The target is a thioesterase domain-containing protein from the yeast Wickerhamomyces; the sequence used here may represent just one domain. The binding site centres on a helical stretch bearing the aromatic residues W195 and F196 and the acidic residues D201 and E204. Loops contribute K188, E191, M192, L205 and E206, and a nearby strand adds R135 and L137.

Target sequence: MYSIFKYLLYAYLLSSYKSLPLAYYVRFYWQAFKNLILPIYFPSFLDKNSSPFQTKTIHTYNSPFECDIYLHKSNSTYFEELDISRTKLMTLIFQKFFIKYKTESGTWAYVPVANVFTSFKKEIKPYQKYDVKSRILGWDSKWIFILSKFESGQGLHAVSITKYVLKDKRKTIAPVKALEFCGEESRKGVEMVDWFIETGDVEELEI

The binder is a nanobody (VHH) of 113 residues with three binding loops, CDR1 to CDR3.

Starting sequence: EVQLVESGGGVVQPGGSLRLSCVASRIGSKLKTMAWYRQTPGNQRDWLATINSKGRTKYADSVKGRFTVSRDNAKNTVYLQMNSLRPEDTALYYCRDLSRDYWGQGTLVTVSS

Numbering is sequential along each chain and follows no antibody scheme, so every residue numbered above 113 belongs to the target. All structures and mutation effects described here come from computation, and none from experiment. Each design is made from, and compared with, the working design, meaning the best one so far.

## Design 1

The first mutations are K32R+R96Y+L98M. In CDR1, K32 lies against E204 and forms a salt bridge with E206. In CDR3, R96 pairs with E191, and L98 rests on M192 and F196.

The modelled interaction gets stronger, and this becomes the working design. The nanobody shifts, with M98 reaching W195 as well as M192 and F196. R32 contacts E204 and E206 and hydrogen-bonds to the L205 backbone, despite approaching the positive K149, while Y96 only grazes M192. Flexible methionine may fit the hydrophobic patch better, but the three contributions cannot be separated.

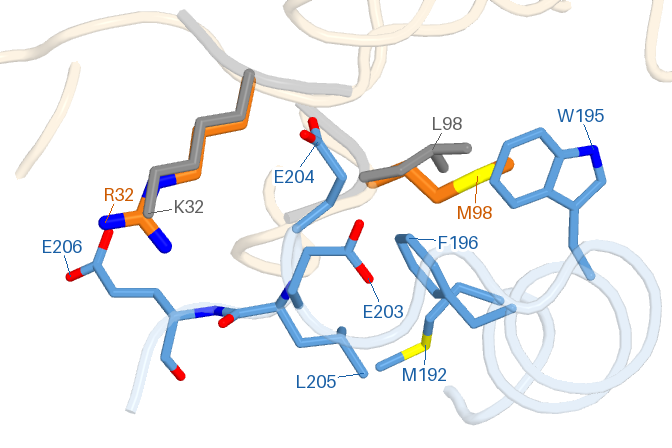
L98M and K32R are shown with target M192, W195, F196, E204 and E206, with old side chains gray, new ones orange and target residues blue. These views use one predicted model apiece and draw its polar contacts as dashes; a bond that most other predictions lack is treated as absent in the text.

## Design 2

T50S+Y96F+R100F alters a CDR2 threonine that rests on W195, the tyrosine near M192, and a CDR3 arginine salt-bridged to E206.

This design underperforms badly in silico and cannot be placed reliably on the target. Removing a methyl group, a hydroxyl and a positive charge together may cost both packing and polar contacts.

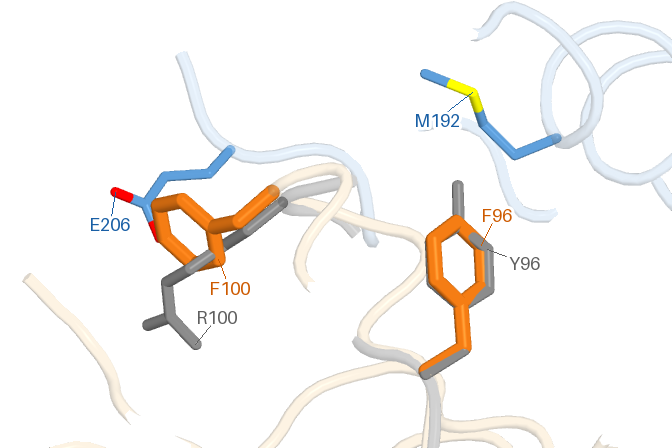
R100F and Y96F are shown with target M192 and E206.

## Design 3

In T50F+K58S+R100N, two CDR2 mutations fall beside W195, which T50 contacts and K58 merely brushes. The third replaces the arginine paired with E206.

The modelled interaction gets much weaker, with no dependable binding geometry. Phenylalanine may crowd W195, and neutral asparagine cannot form the salt bridge.

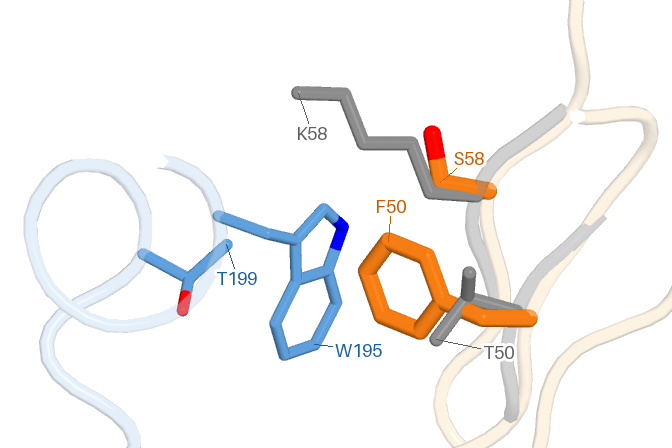
T50F and K58S are shown with target W195 and T199.

## Design 4

Next comes T33Y+Y96V+D101E. T33 in CDR1 sits against W195 and F196 and hydrogen-bonds to E204. Y96 lightly touches M192, and D101 in CDR3 forms a salt bridge with K188.

The result is a far weaker modelled interaction, and the nanobody's placement becomes uncertain. Tyrosine may be too bulky for the space that T33 fills, although either accompanying mutation could also be responsible.

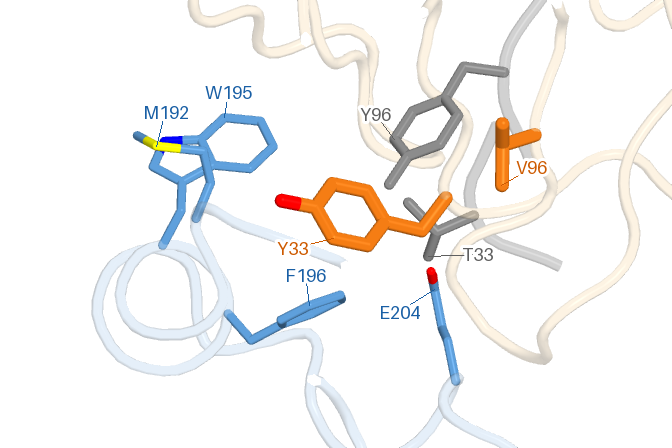
T33Y and Y96V appear beside target M192, W195, F196 and E204.

## Design 5

R32K+S53T+D101G changes the arginine lying along E204, L205 and E206, a CDR2 serine hydrogen-bonded to E204, and the aspartate paired with K188.

The combination underperforms in silico. In a shifted arrangement, K32 touches E204 and pairs with E206, and K58 settles against W195, but neither T53 nor G101 keeps a steady target contact. The loss of those two polar anchors probably outweighs the gains.

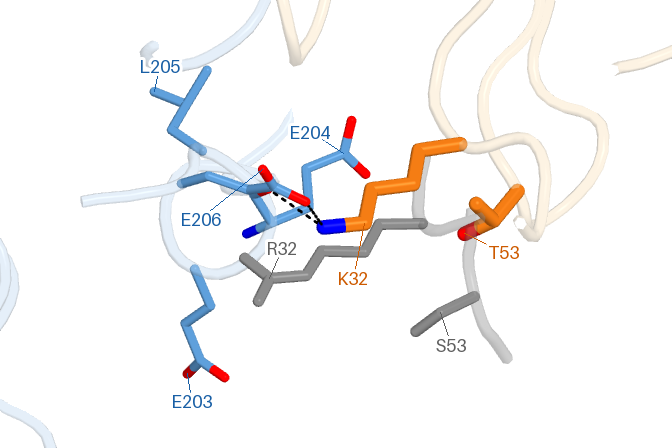
R32K and S53T are shown with target E203, E204, L205 and E206.

## Design 6

T33Q+N52G+S53G changes three hydrogen-bonding residues. T33 and S53 bond to E204, and N52 in CDR2 bonds to D201; T33 also contacts W195 and F196.

Here the modelled interaction gets weaker. Q33 keeps the aromatic contacts and hydrogen-bonds to W195, D201 and E204, and W47, R56 and K58 gain packing. However, the glycines make almost no contact, and R32 loses its packing against E204 and E206. Two adjacent glycines may loosen CDR2 as well as remove its hydrogen bonds.

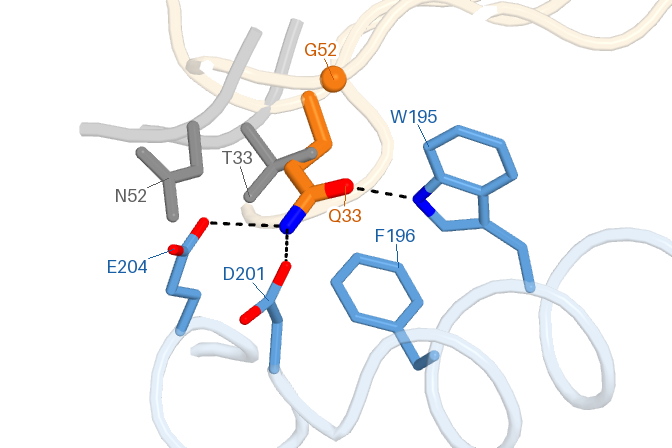
T33Q and N52G appear with target W195, F196, D201 and E204.

## Design 7

S53Y+S99W+R100E acts at the acidic end of the site. S53 bonds to E204, S99 in CDR3 bonds to the backbones of E204 and E206, and R100 pairs with E206.

In silico, the design underperforms by a wide margin, leaving no trustworthy model of its contacts. Plausibly, E100 repels E206, and the large rings do not fit where the serines sit.

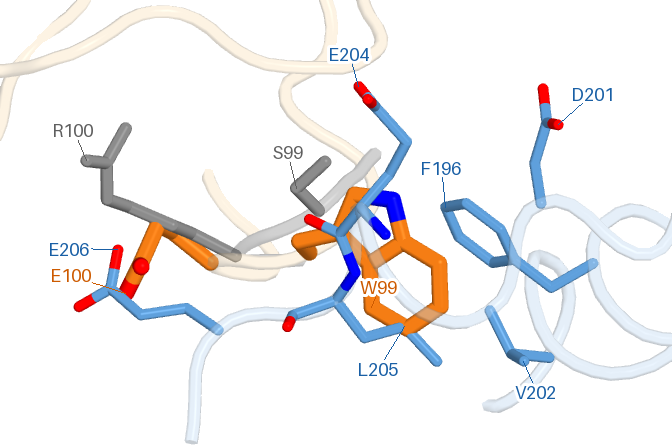
S99W and R100E are shown with target F196, D201, E204 and E206.

## Design 8

T33N+Y96T+D101E revisits the threonine on W195, F196 and E204, the tyrosine skimming M192, and the aspartate facing K188.

The modelled interaction becomes much weaker, and no clear binding mode emerges. Like design 4, this one replaces T33, removes the ring at 96 and lengthens the acid at 101, so the comparison isolates no cause.

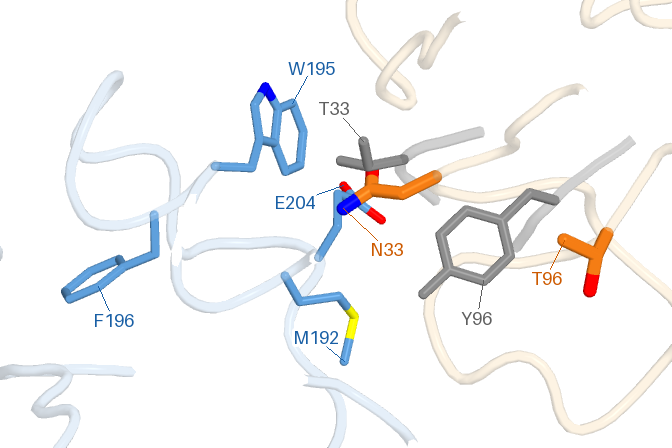
T33N and Y96T appear with target M192, W195, F196 and E204.

## Design 9

The single mutation D101Y, still made on design 1, replaces the aspartate salt-bridged to K188 with an aromatic residue.

It outperforms the working design in silico and is carried forward. Y101 lies against R135, L137, M192, L205 and E206 and hydrogen-bonds to the E206 backbone. Elsewhere, R56 gains contact with T199 and K58 with W195, while E206 loses its packing with R32 and its salt bridge with R100. Extending the interface onto the target's strand appears to be worth more than the lost charge pairs, which often contribute little when exposed to water.

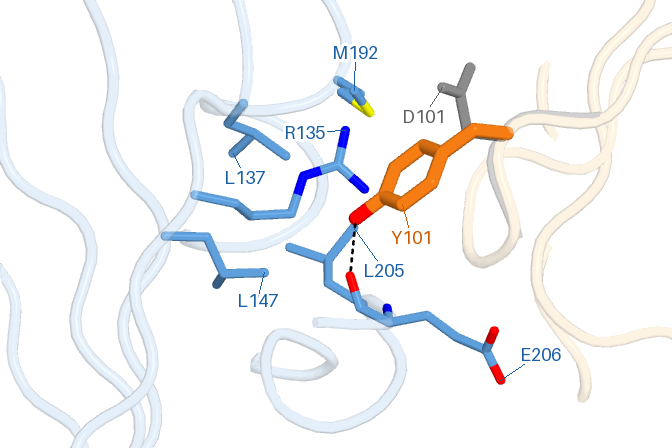
D101Y is shown with target R135, L137, L147, M192, L205 and E206.

## Design 10

N52D turns an amide into an acid at a position that touches W195 and hydrogen-bonds to D201.

The modelled interaction is essentially unchanged, and design 9 remains the working design. D52 still touches W195 but loses the hydrogen bond and brings a negative charge close to D201. New salt bridges, from R56 to D201 and from R100 to E206, may offset that cost.

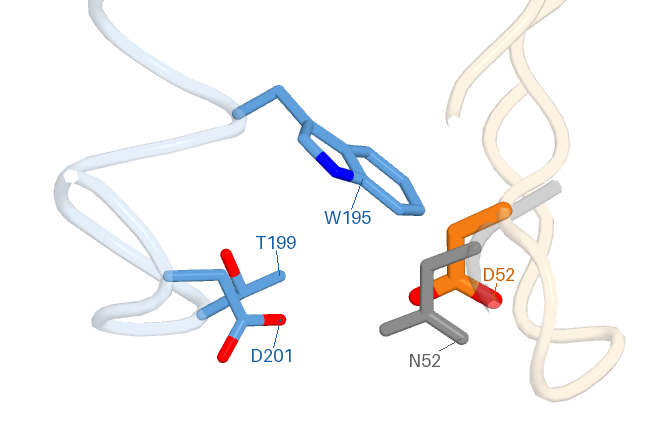
N52D appears beside target W195, T199 and D201.

## Design 11

R56S+T57G+S99R shortens two CDR2 residues and enlarges one in CDR3. R56 lies on W195 and T199, T57 grazes W195, and S99 hydrogen-bonds to E204 and the E206 backbone.

The design underperforms severely in silico, with no reliable placement. Although arginine complements the nearby acids, it may not fit so close to the target backbone, as suspected for tryptophan in design 7. Losing the R56 contacts could also matter.

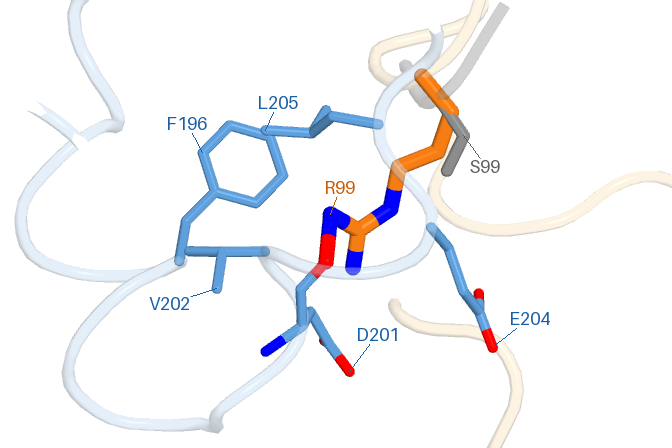
S99R is shown with target F196, D201, V202, E204 and L205.

## Design 12

The mutations are L31I+T33I+K58M. L31 in CDR1 has no steady target contact, T33 touches W195 and F196 and bonds to E204, and K58 leans on W195.

A stronger modelled interaction makes this the new working design. I33 gives up the hydrogen bonds and fits against F196, D201 and E204, M58 spans M192 and W195, and I31 stays out of steady contact. Y37 now meets K188, T50 meets M192 and N52 packs against D201, while R56 leaves W195 and S99 loses some contact with E204. Better nonpolar coverage of the hydrophobic patch is a likely explanation, though no single mutation can be credited.

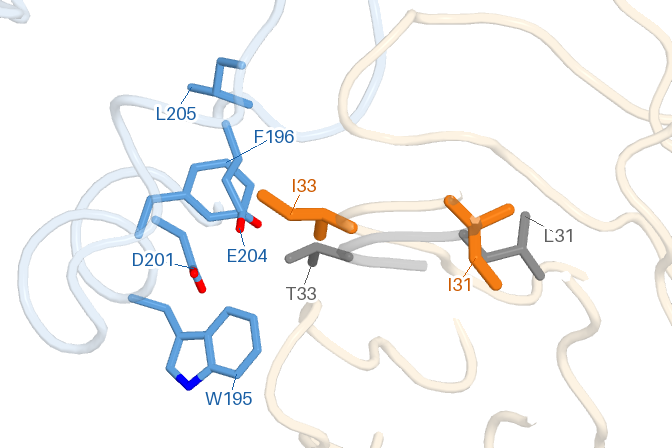
T33I and L31I appear with target W195, F196, D201 and E204.

## Design 13

I33L+N52H+Y96R changes the isoleucine on F196, D201 and E204 and the asparagine on W195 and D201. It also replaces Y96, which now lies against K188 and hydrogen-bonds to its backbone.

The modelled interaction gets far weaker, and the contacts cannot be assigned with confidence. Arginine may be unwelcome beside the positive K188, and the altered shapes at 33 and 52 may disturb packing.

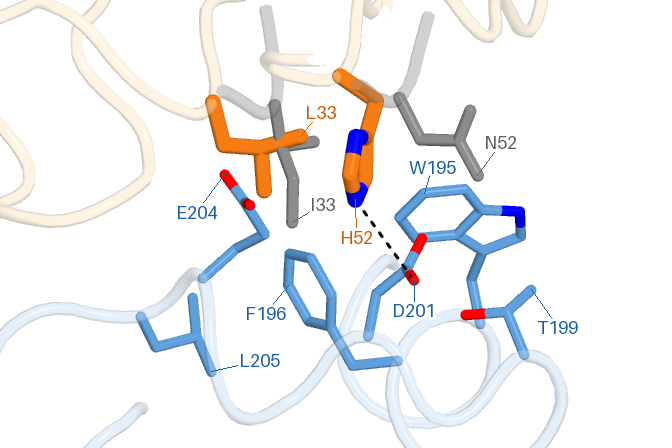
I33L and N52H are shown with target W195, F196, D201 and E204.

## Design 14

I33A+Y96R+Y101G replaces three packing residues. I33 covers F196, D201 and E204, Y96 holds K188, and Y101 reaches R135, L137, R187 and E206.

This variant greatly underperforms in silico and finds no well-defined position on the target. Alanine and glycine presumably leave gaps, and the Y96 contact is sacrificed as well.

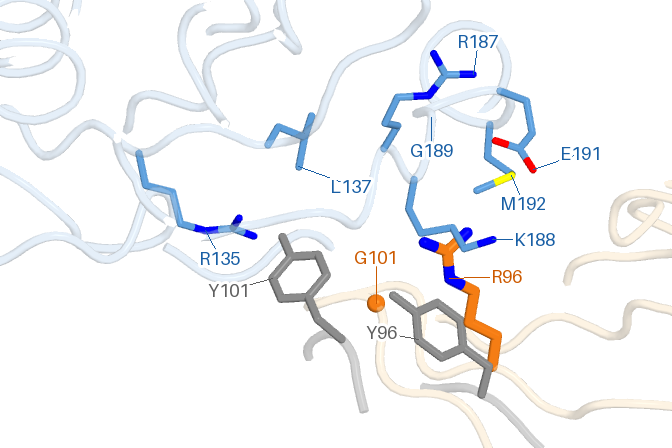
Y101G and Y96R appear with target R135, L137, R187, K188 and M192.

## Design 15

Y96F removes only the hydroxyl from the tyrosine that contacts K188 and bonds to its backbone.

The modelled interaction gets much weaker, and the binding geometry is no longer reliable. Because nothing else changes, the hydroxyl is implicated directly, probably through its hydrogen bond. In this background, an aromatic ring alone does not suffice.

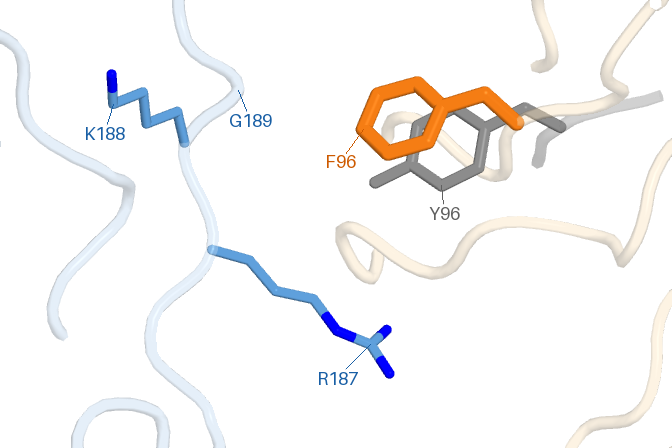
Y96F is shown with target R187, K188 and G189.

## Design 16

T57L+Y96R+R100F changes the threonine at the edge of W195, the tyrosine on K188 and the arginine paired with E206.

The design underperforms heavily in silico. The nanobody shifts, leaving L57 just touching W195, R96 just touching G189, and F100 against R135 and E206. R26 gains a salt bridge with E206, but R32 leaves E204 for packing on E206 near the positive K149, and Y37 loses K188. Given design 15, losing the Y96 anchor probably contributes.

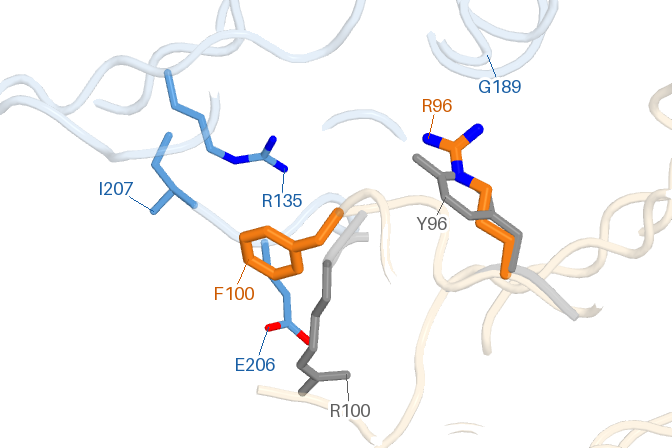
R100F and Y96R appear with target R135, G189, E206 and I207.

## Design 17

R32K restores the original lysine. The arginine it replaces lies against E204, bonds to that residue's backbone and forms a salt bridge with E206.

The modelled interaction holds about level, and the working design keeps R32. K32 retains only the packing on E204, while Y37 gains a hydrogen bond to E191. Either basic residue seems acceptable here, which suggests that arginine's extra contacts are dispensable or compensated.

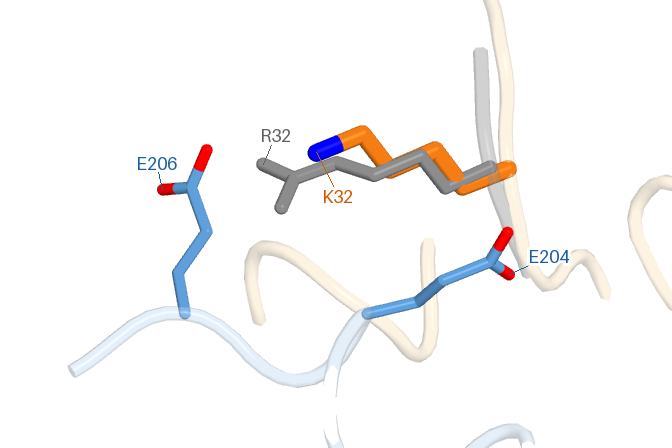
R32K is shown with target E204 and E206.

## What the predictions favor

The best design overall is design 12, which carries L31I+K32R+T33I+K58M+R96Y+L98M+D101Y. It far outperforms the starting nanobody in silico, although its predicted interface is only moderately confident.

Final sequence: EVQLVESGGGVVQPGGSLRLSCVASRIGSKIRIMAWYRQTPGNQRDWLATINSKGRTMYADSVKGRFTVSRDNAKNTVYLQMNSLRPEDTALYYCYDMSRYYWGQGTLVTVSS

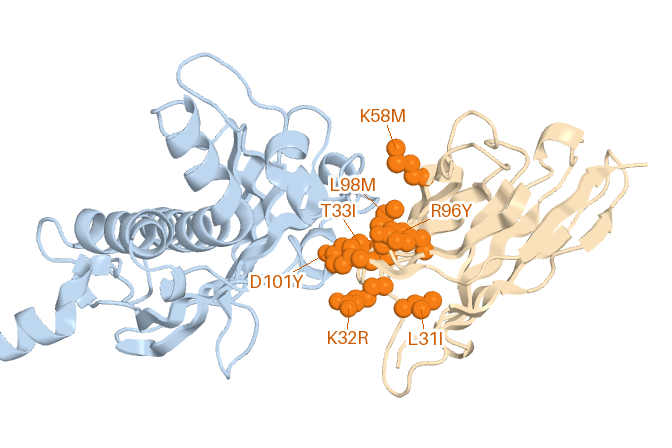
The whole final complex is shown with the target pale blue, the binder pale orange, and side chains that differ from the start as orange spheres.

The clearest evidence, from single mutations, favors two tyrosines in the binder's CDR3. Y101 extends the interface to target R135 and L137 and bonds to the E206 backbone, while Y96 appears to need its hydroxyl for the K188 backbone. Over target M192, W195 and F196, the predictions favor medium-sized nonpolar side chains, namely I33, M58 and M98, alongside T50, although these were tested only in combinations.

The target's acidic D201, E204 and E206 are met by small hydrogen-bonding residues at binder positions 52, 53 and 99 and by basic residues at 32 and 100. Lysine at 32 and aspartate at 52 are tolerated without predicted gain. The predictions argue against replacing Y96 and, less certainly because the mutations came in groups, against aromatic residues at 33, 50 or 53, large residues at 99, glycines at contact positions, and loss of the positive charge at 100.